User: The target is a bacterial YtxH domain-containing protein: MGNFKRGLVLGGAVGAFLTWLNVTPQGKEMRAKILQHFEPLYNELKASIKQLEGPTQEMWDALVERAVEEYGNKKELAEEVKNNLMKELKKKWLQLAKELKK

The starting design is an 86-residue minibinder: SLKAKLTVKAEVLIIFLRRKARERAAKGPTERVRRIFAQLDEQDDLVENEPGDASTLRRRLEDLARIAENFSDDPSVVSMVSTLMQ

Backbone model:
Amino acid sequence: MGNFKRGLVLGGAVGAFLTWLNVTPQGKEMRAKILQHFEPLYNELKASIKQLEGPTQEMWDALVERAVEEYGNKKELAEEVKNNLMKELKKKWLQLAKELKK
Amino acid sequence: SLKAKLTVKAEVLIIFLRRKARERAAKGPTERVRRIFAQLDEQDDLVENEPGDASTLRRRLEDLARIAENFSDDPSVVSMVSTLMQ
Repeated sequence: MGNFKRGLVLGGAVGAFLTWLNVTPQGKEMRAKILQHFEPLYNELKASIKQLEGPTQEMWDALVERAVEEYGNKKELAEEVKNNLMKELKKKWLQLAKELKK
Repeated sequence: SLKAKLTVKAEVLIIFLRRKARERAAKGPTERVRRIFAQLDEQDDLVENEPGDASTLRRRLEDLARIAENFSDDPSVVSMVSTLMQ
């Protein structure tokens, strides 16, 4: 029943990770923070990477690291939340690279 | 826009070179490594605080490529610079 909503909001791998976090009270709170901040970061990073010709995973990873650190400090996010945002944003490269090749 | 493209290129290169400088510093901090960090900090400050026209941004990118020469023995640095300077 929740699979359609999770697939529509975040997509596959990110959705599975967020489902796992829902198992515990601490995980539920972390999930909420990741959902709150993921989309704004992803949209900003996507706009930046589109400025580059022939973007690579390494370029994406660099932009993600800076953006999450700056945004996370501004929003006073816990290190664990920042680390998970960074990890999930880096995973999005596989999907994004396919979209950029079109 | 051209200015946005050059700005993002400079940002990527600064972040990438800081990572390479940290890897080198882990083997033992030296005066050369300290100077590299100082140069990168100066460039980062310029990108953040002094918007420039396209010719100024190109000069900053060229300065970053010059700093990258400290890592010319690293194929990943050579590749990154080549890609970004095109």

Where do they meet?

Reply: Along a mostly helical stretch of the target, where nonpolar L52, M59, A62 and L63 lie among charged E53, E58 and R66. The binder faces it with helices 1, 2 and 4. All structures and outcomes here are computed predictions, not laboratory measurements. Each design is compared with the baseline, the best one so far.

User: In binder helix 1, K5 forms a salt bridge with target E53, while E11 and R19 graze target R66 and E58, respectively. What's the likely effect of K5R, E11D and R19K together?

Reply: Likely no real change. D11 gains a salt bridge to target R66, but R5 only brushes target Q51 and K19 has no stable partner. One bridge may offset the loss of another. The baseline stays.

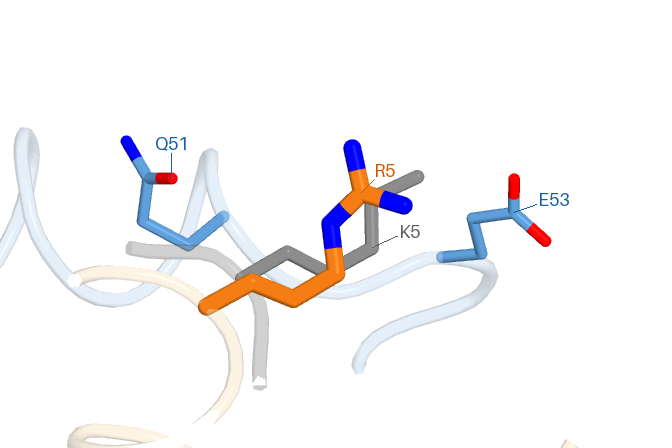
K5R beside target Q51 and E53, with the old side chain gray, the new one orange and target residues blue. The close-ups each come from a single predicted structure, whose polar contacts are dashed; the text follows the consensus of the predictions, so the two can differ.

User: D44, in binder helix 2, forms a salt bridge with target R66. Is binding enhanced by D44P?

Reply: No, it is predicted to be essentially unaltered. Proline loses that bridge, and binder K5 loses its own, but binder D45 pairs with R66 and may compensate. D44 stays.

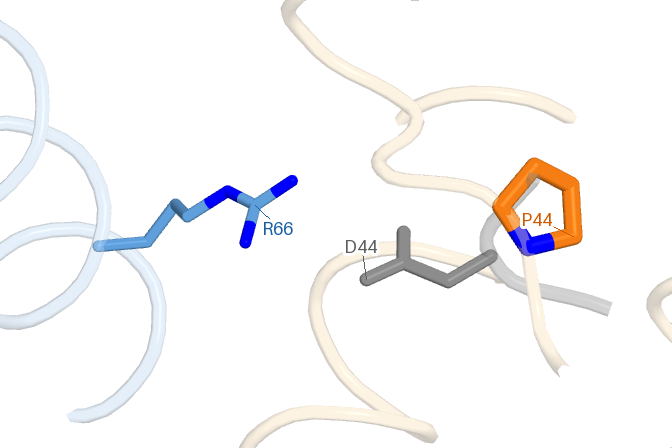
D44P with target R66.

User: F16, in binder helix 1, rests against target E58. Would F16R be a gain or a loss?

Reply: A predicted loss. No reliable bound arrangement emerges, so the new contacts are unknown. The aromatic ring may provide packing that a flexible, charged arginine cannot replace, even beside a glutamate.

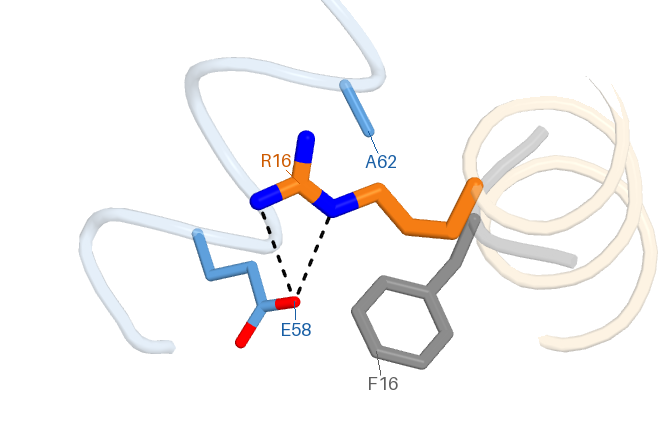
F16R with target E58 and A62.

User: Binder R19 only skims target E58. What's the likely effect of R19E?

Reply: Likely a loss in binding, so R19 stays. E19 makes no lasting contact. Since lysine was tolerated here alongside other mutations, the trouble may be a negative charge near an acidic part of the target.

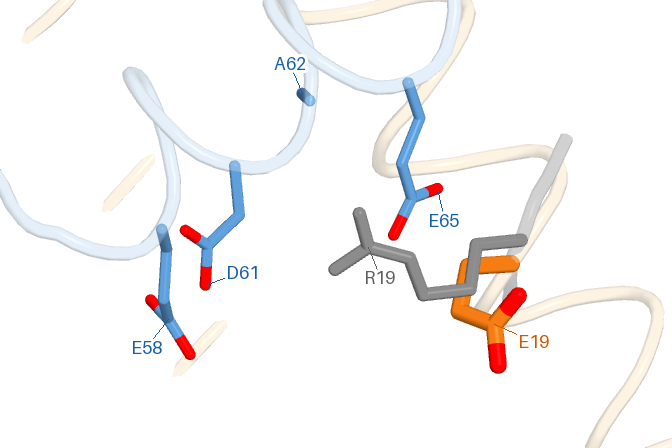
R19E with target E58, D61, A62 and E65.

User: In binder helix 1, K5 pairs with target E53, V8 sits against target S48, Q51 and L52, and V12 against target M59 and L63. Is binding enhanced by combining K5Q, V8L and V12A?

Reply: No, predicted binding is greatly diminished, and the binder cannot be placed with confidence. Glutamine removes a charge, leucine may crowd its site and alanine may leave a gap, but their effects cannot be separated. None is kept.

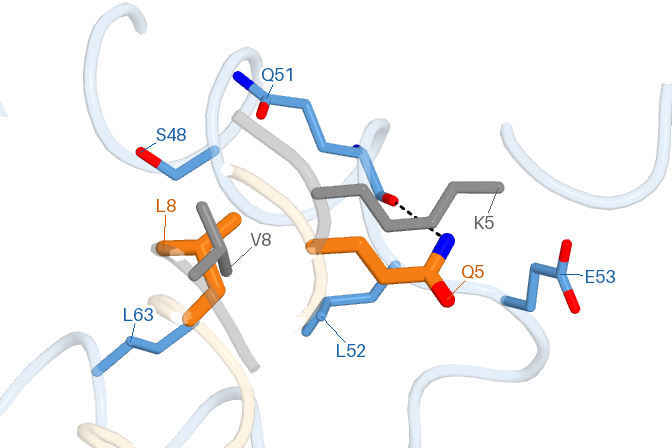
V8L and K5Q with target S48, Q51, L52, E53 and L63.

User: T83, in binder helix 4, lies against target M59. Would T83L be a gain or a loss?

Reply: A predicted gain. L83 also meets M59, and a larger, wholly nonpolar side chain probably suits methionine better than threonine with its hydroxyl. T83L joins the baseline.

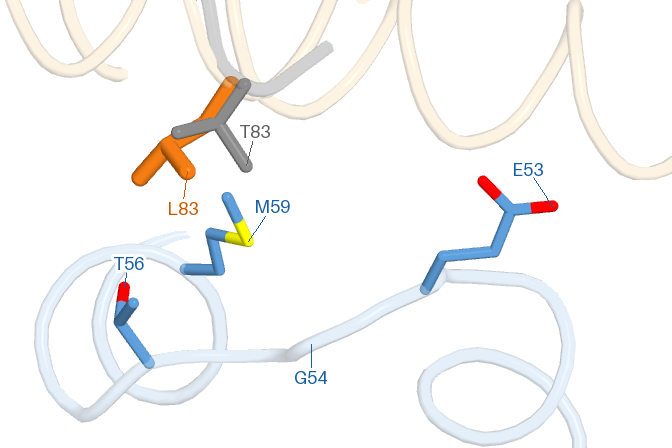
T83L with target E53, G54, T56 and M59.

User: Binder V8 now nestles among target S48, Q51, L52 and L63. What's the likely effect of V8N?

Reply: Likely a large loss, with no trustworthy model of the complex. Asparagine is close to valine in size, so the cost may come from burying a polar amide against leucines. V8 stays.

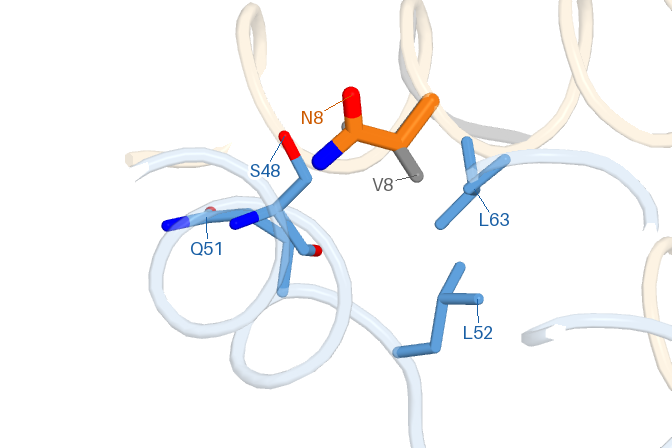
V8N laid onto the earlier design's pose, with target S48, Q51, L52 and L63.

User: I15, in binder helix 1, contacts target A62 and R66. Is binding enhanced by I15V?

Reply: Yes, the prediction is enhanced binding. V15 keeps those contacts and adds target E65, while binder E11 now lies against R66 and forms a salt bridge with it. A smaller side chain may let the helices settle closer. I15V is carried forward.

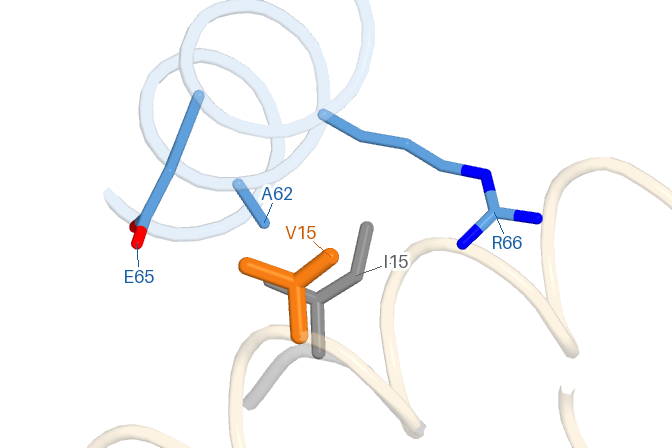
I15V with target A62, E65 and R66.

User: Binder D44 still pairs with target R66. Would D44N be a gain or a loss?

Reply: Neither one, as modelled. N44 hydrogen-bonds to R66, and binder E48 takes over the salt bridge, which may even things out. The baseline is unchanged.

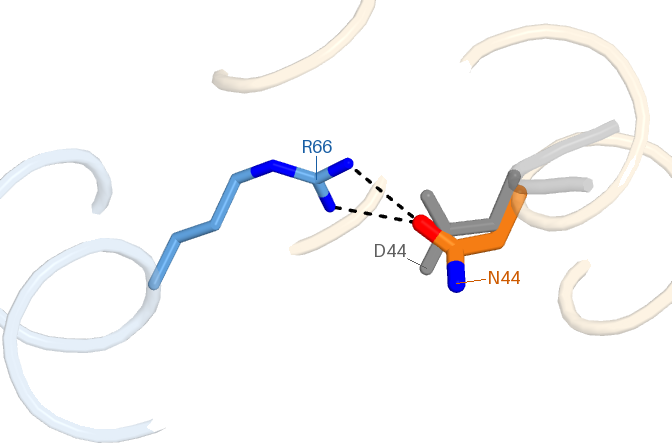
D44N with target R66.

User: T56, in binder helix 3, has no regular contact with the target. What's the likely effect of T56D?

Reply: Likely no real change, and it is not kept. D56 finds no partner either, presumably because it lies too far from the interface.

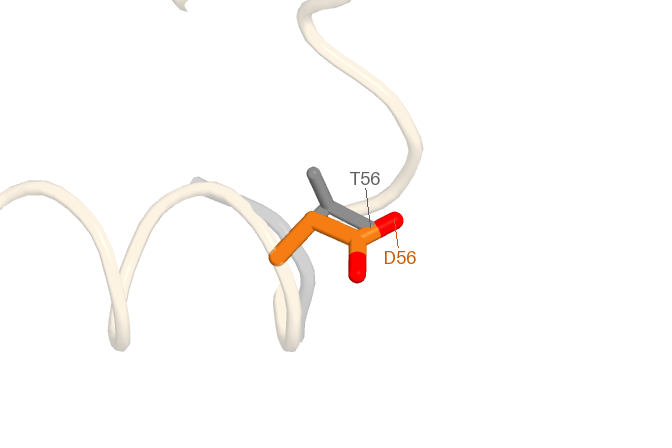
T56D, with no target residue close enough to draw.

User: Binder V15 touches target A62, E65 and R66. In helix 2, A38 has no lasting target contact and D44 pairs with R66. Is binding enhanced by V15G, A38S and D44N together?

Reply: Yes, predicted binding is enhanced, and all three enter the baseline. G15 only grazes valine's former partners, S38 stays free of the target, and N44 hydrogen-bonds to target R66 and E70. Elsewhere, binder K9 meets target L52, binder I14 meets target R66, and binder R18 forms a salt bridge with target E70. Binder K5 and V8 let go of target E53 and L63, respectively.

Removing the side chain at 15 may let helix 1 reseat. However, although D44N alone made little difference, neither other mutation is tested alone, so none can take the credit.

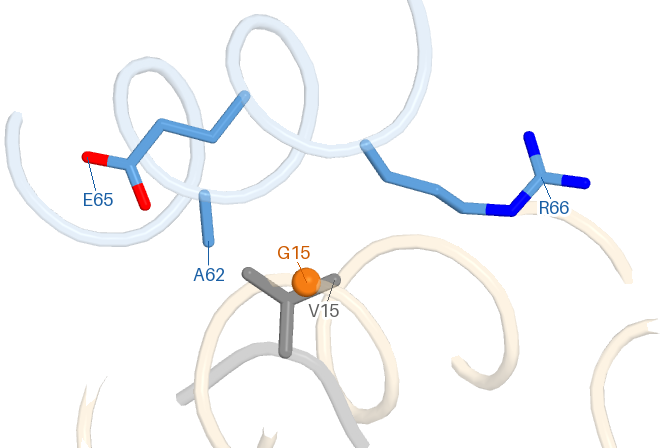
V15G with target A62, E65 and R66.

User: L84, in binder helix 4, leans on target M59. Would L84M be a gain or a loss?

Reply: Neither is expected. M84 keeps that contact, plausibly because it is similarly sized and nonpolar. Binder V8 regains target L63, while binder K9 loses target L52. L84 stays.

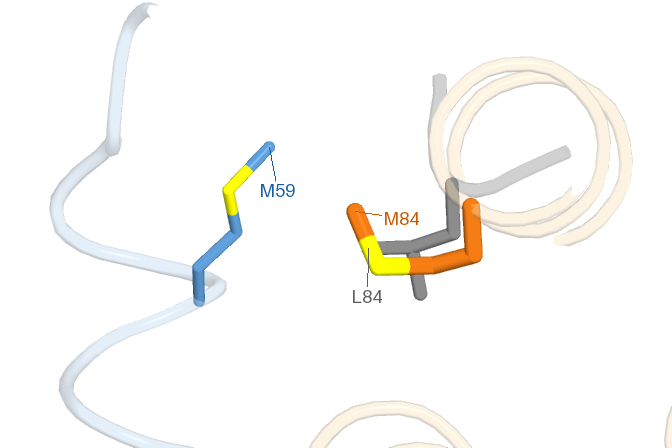
L84M with target M59.

User: Binder V8 meets target S48, Q51 and L52, while F16 meets target E58 and L84 meets target M59. What's the likely effect of V8Y, F16Y and L84H together?

Reply: Likely a large loss, with no dependable bound structure. Tyrosine may be too bulky at 8, and the other two mutations add polarity at packing positions. Any of them could contribute, and none is kept.

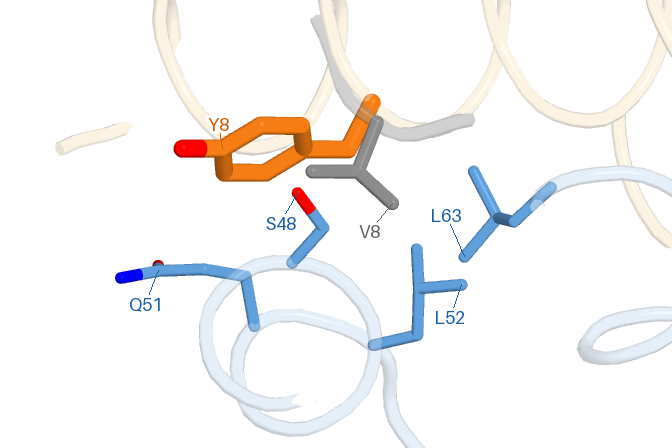
V8Y with target S48, Q51, L52 and L63.

User: E48, in binder helix 2, forms salt bridges with target R66 and K74 but sits near the like-charged target E70. Is binding enhanced by E48V?

Reply: No, computed binding is essentially unaltered. V48 only brushes R66 and E70. Losing attraction and repulsion together may cancel out. E48 stays.

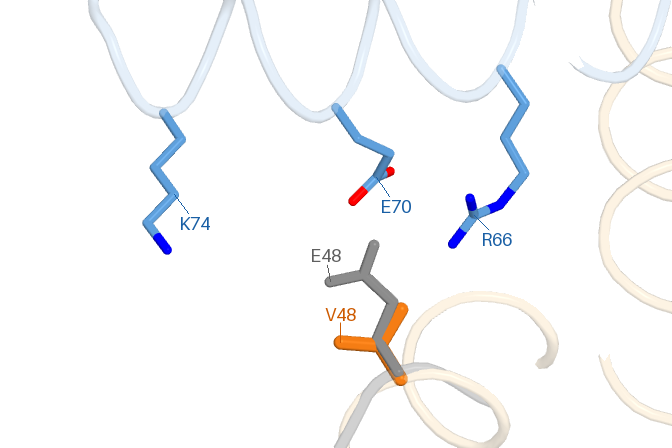
E48V with target R66, E70 and K74.

User: T7, in binder helix 1, makes no sustained contact with the target. Would T7K be a gain or a loss?

Reply: Neither one, by prediction. K7 does not engage the target either, so its charge probably has little to act on. The baseline holds.

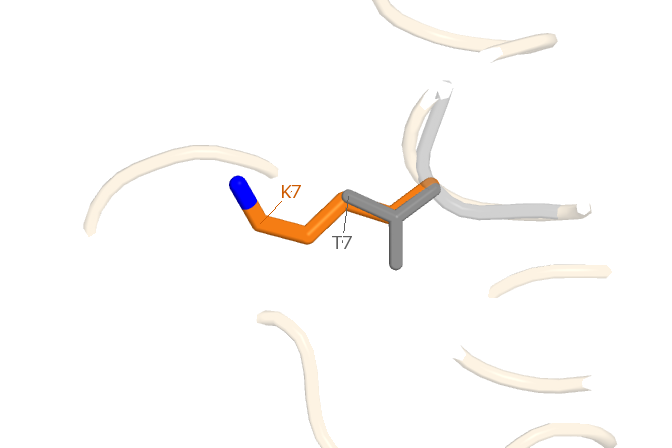
T7K, with no target residue near enough to show.

User: A4, in binder helix 1, sits against target Q51. What's the likely effect of A4E?

Reply: Likely no real change. E4 still meets Q51, suggesting room for a longer side chain, and binder K5 regains its salt bridge to target E53 without evident benefit. A4 stays.

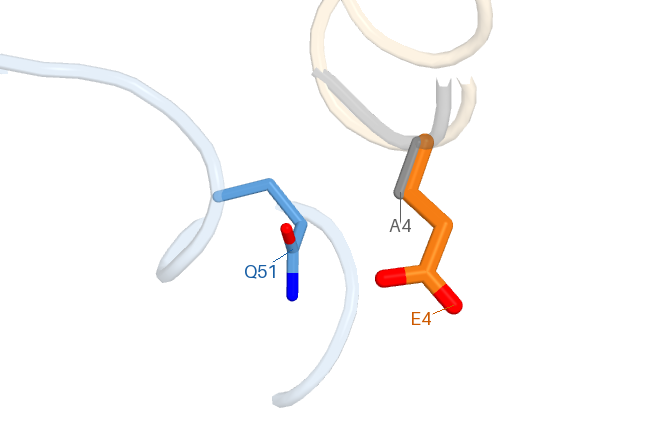
A4E with target Q51.

User: Which design is best overall?

Reply: The one carrying I15G, A38S, D44N and T83L relative to the start. It is predicted to bind far better than the starting design, and its interface is modelled with confidence: SLKAKLTVKAEVLIGFLRRKARERAAKGPTERVRRIFSQLDEQNDLVENEPGDASTLRRRLEDLARIAENFSDDPSVVSMVSLLMQ

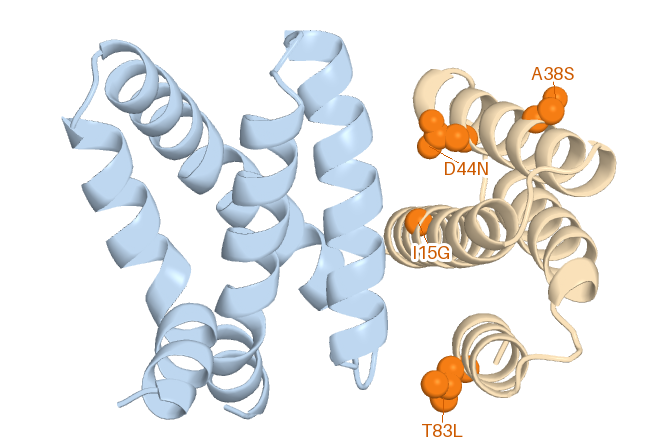
The whole final complex, with the target pale blue, the binder pale orange and side chains that differ from the start as orange spheres.

User: What does this target want from a binder?

Reply: The predictions favor a nonpolar core on binder helices 1 and 4. That means compact V8 against target S48, Q51 and L52, V12 against target M59 and L63, and aromatic F16 against target E58. Binder M80, L83 and L84 surround target M59, with leucine preferred over threonine at 83 and methionine acceptable at 84. The case for V12 and M80 rests mainly on their contacts, since neither is mutated alone. At binder position 15, facing target A62, E65 and R66, small appears better: valine beats isoleucine, and glycine belongs to the best combination.

Around this core, the favored design is polar. Binder E11, N44 and E48 engage target R66, binder R18 pairs with target E70, and binder R19 with target E58 and E65. Several salt bridges appear exchangeable, so adding one need not help.

The predictions argue against asparagine at binder position 8, arginine at 16 and glutamate at 19. They also disfavor combinations that enlarge V8 while shrinking V12 or making F16 and L84 more polar.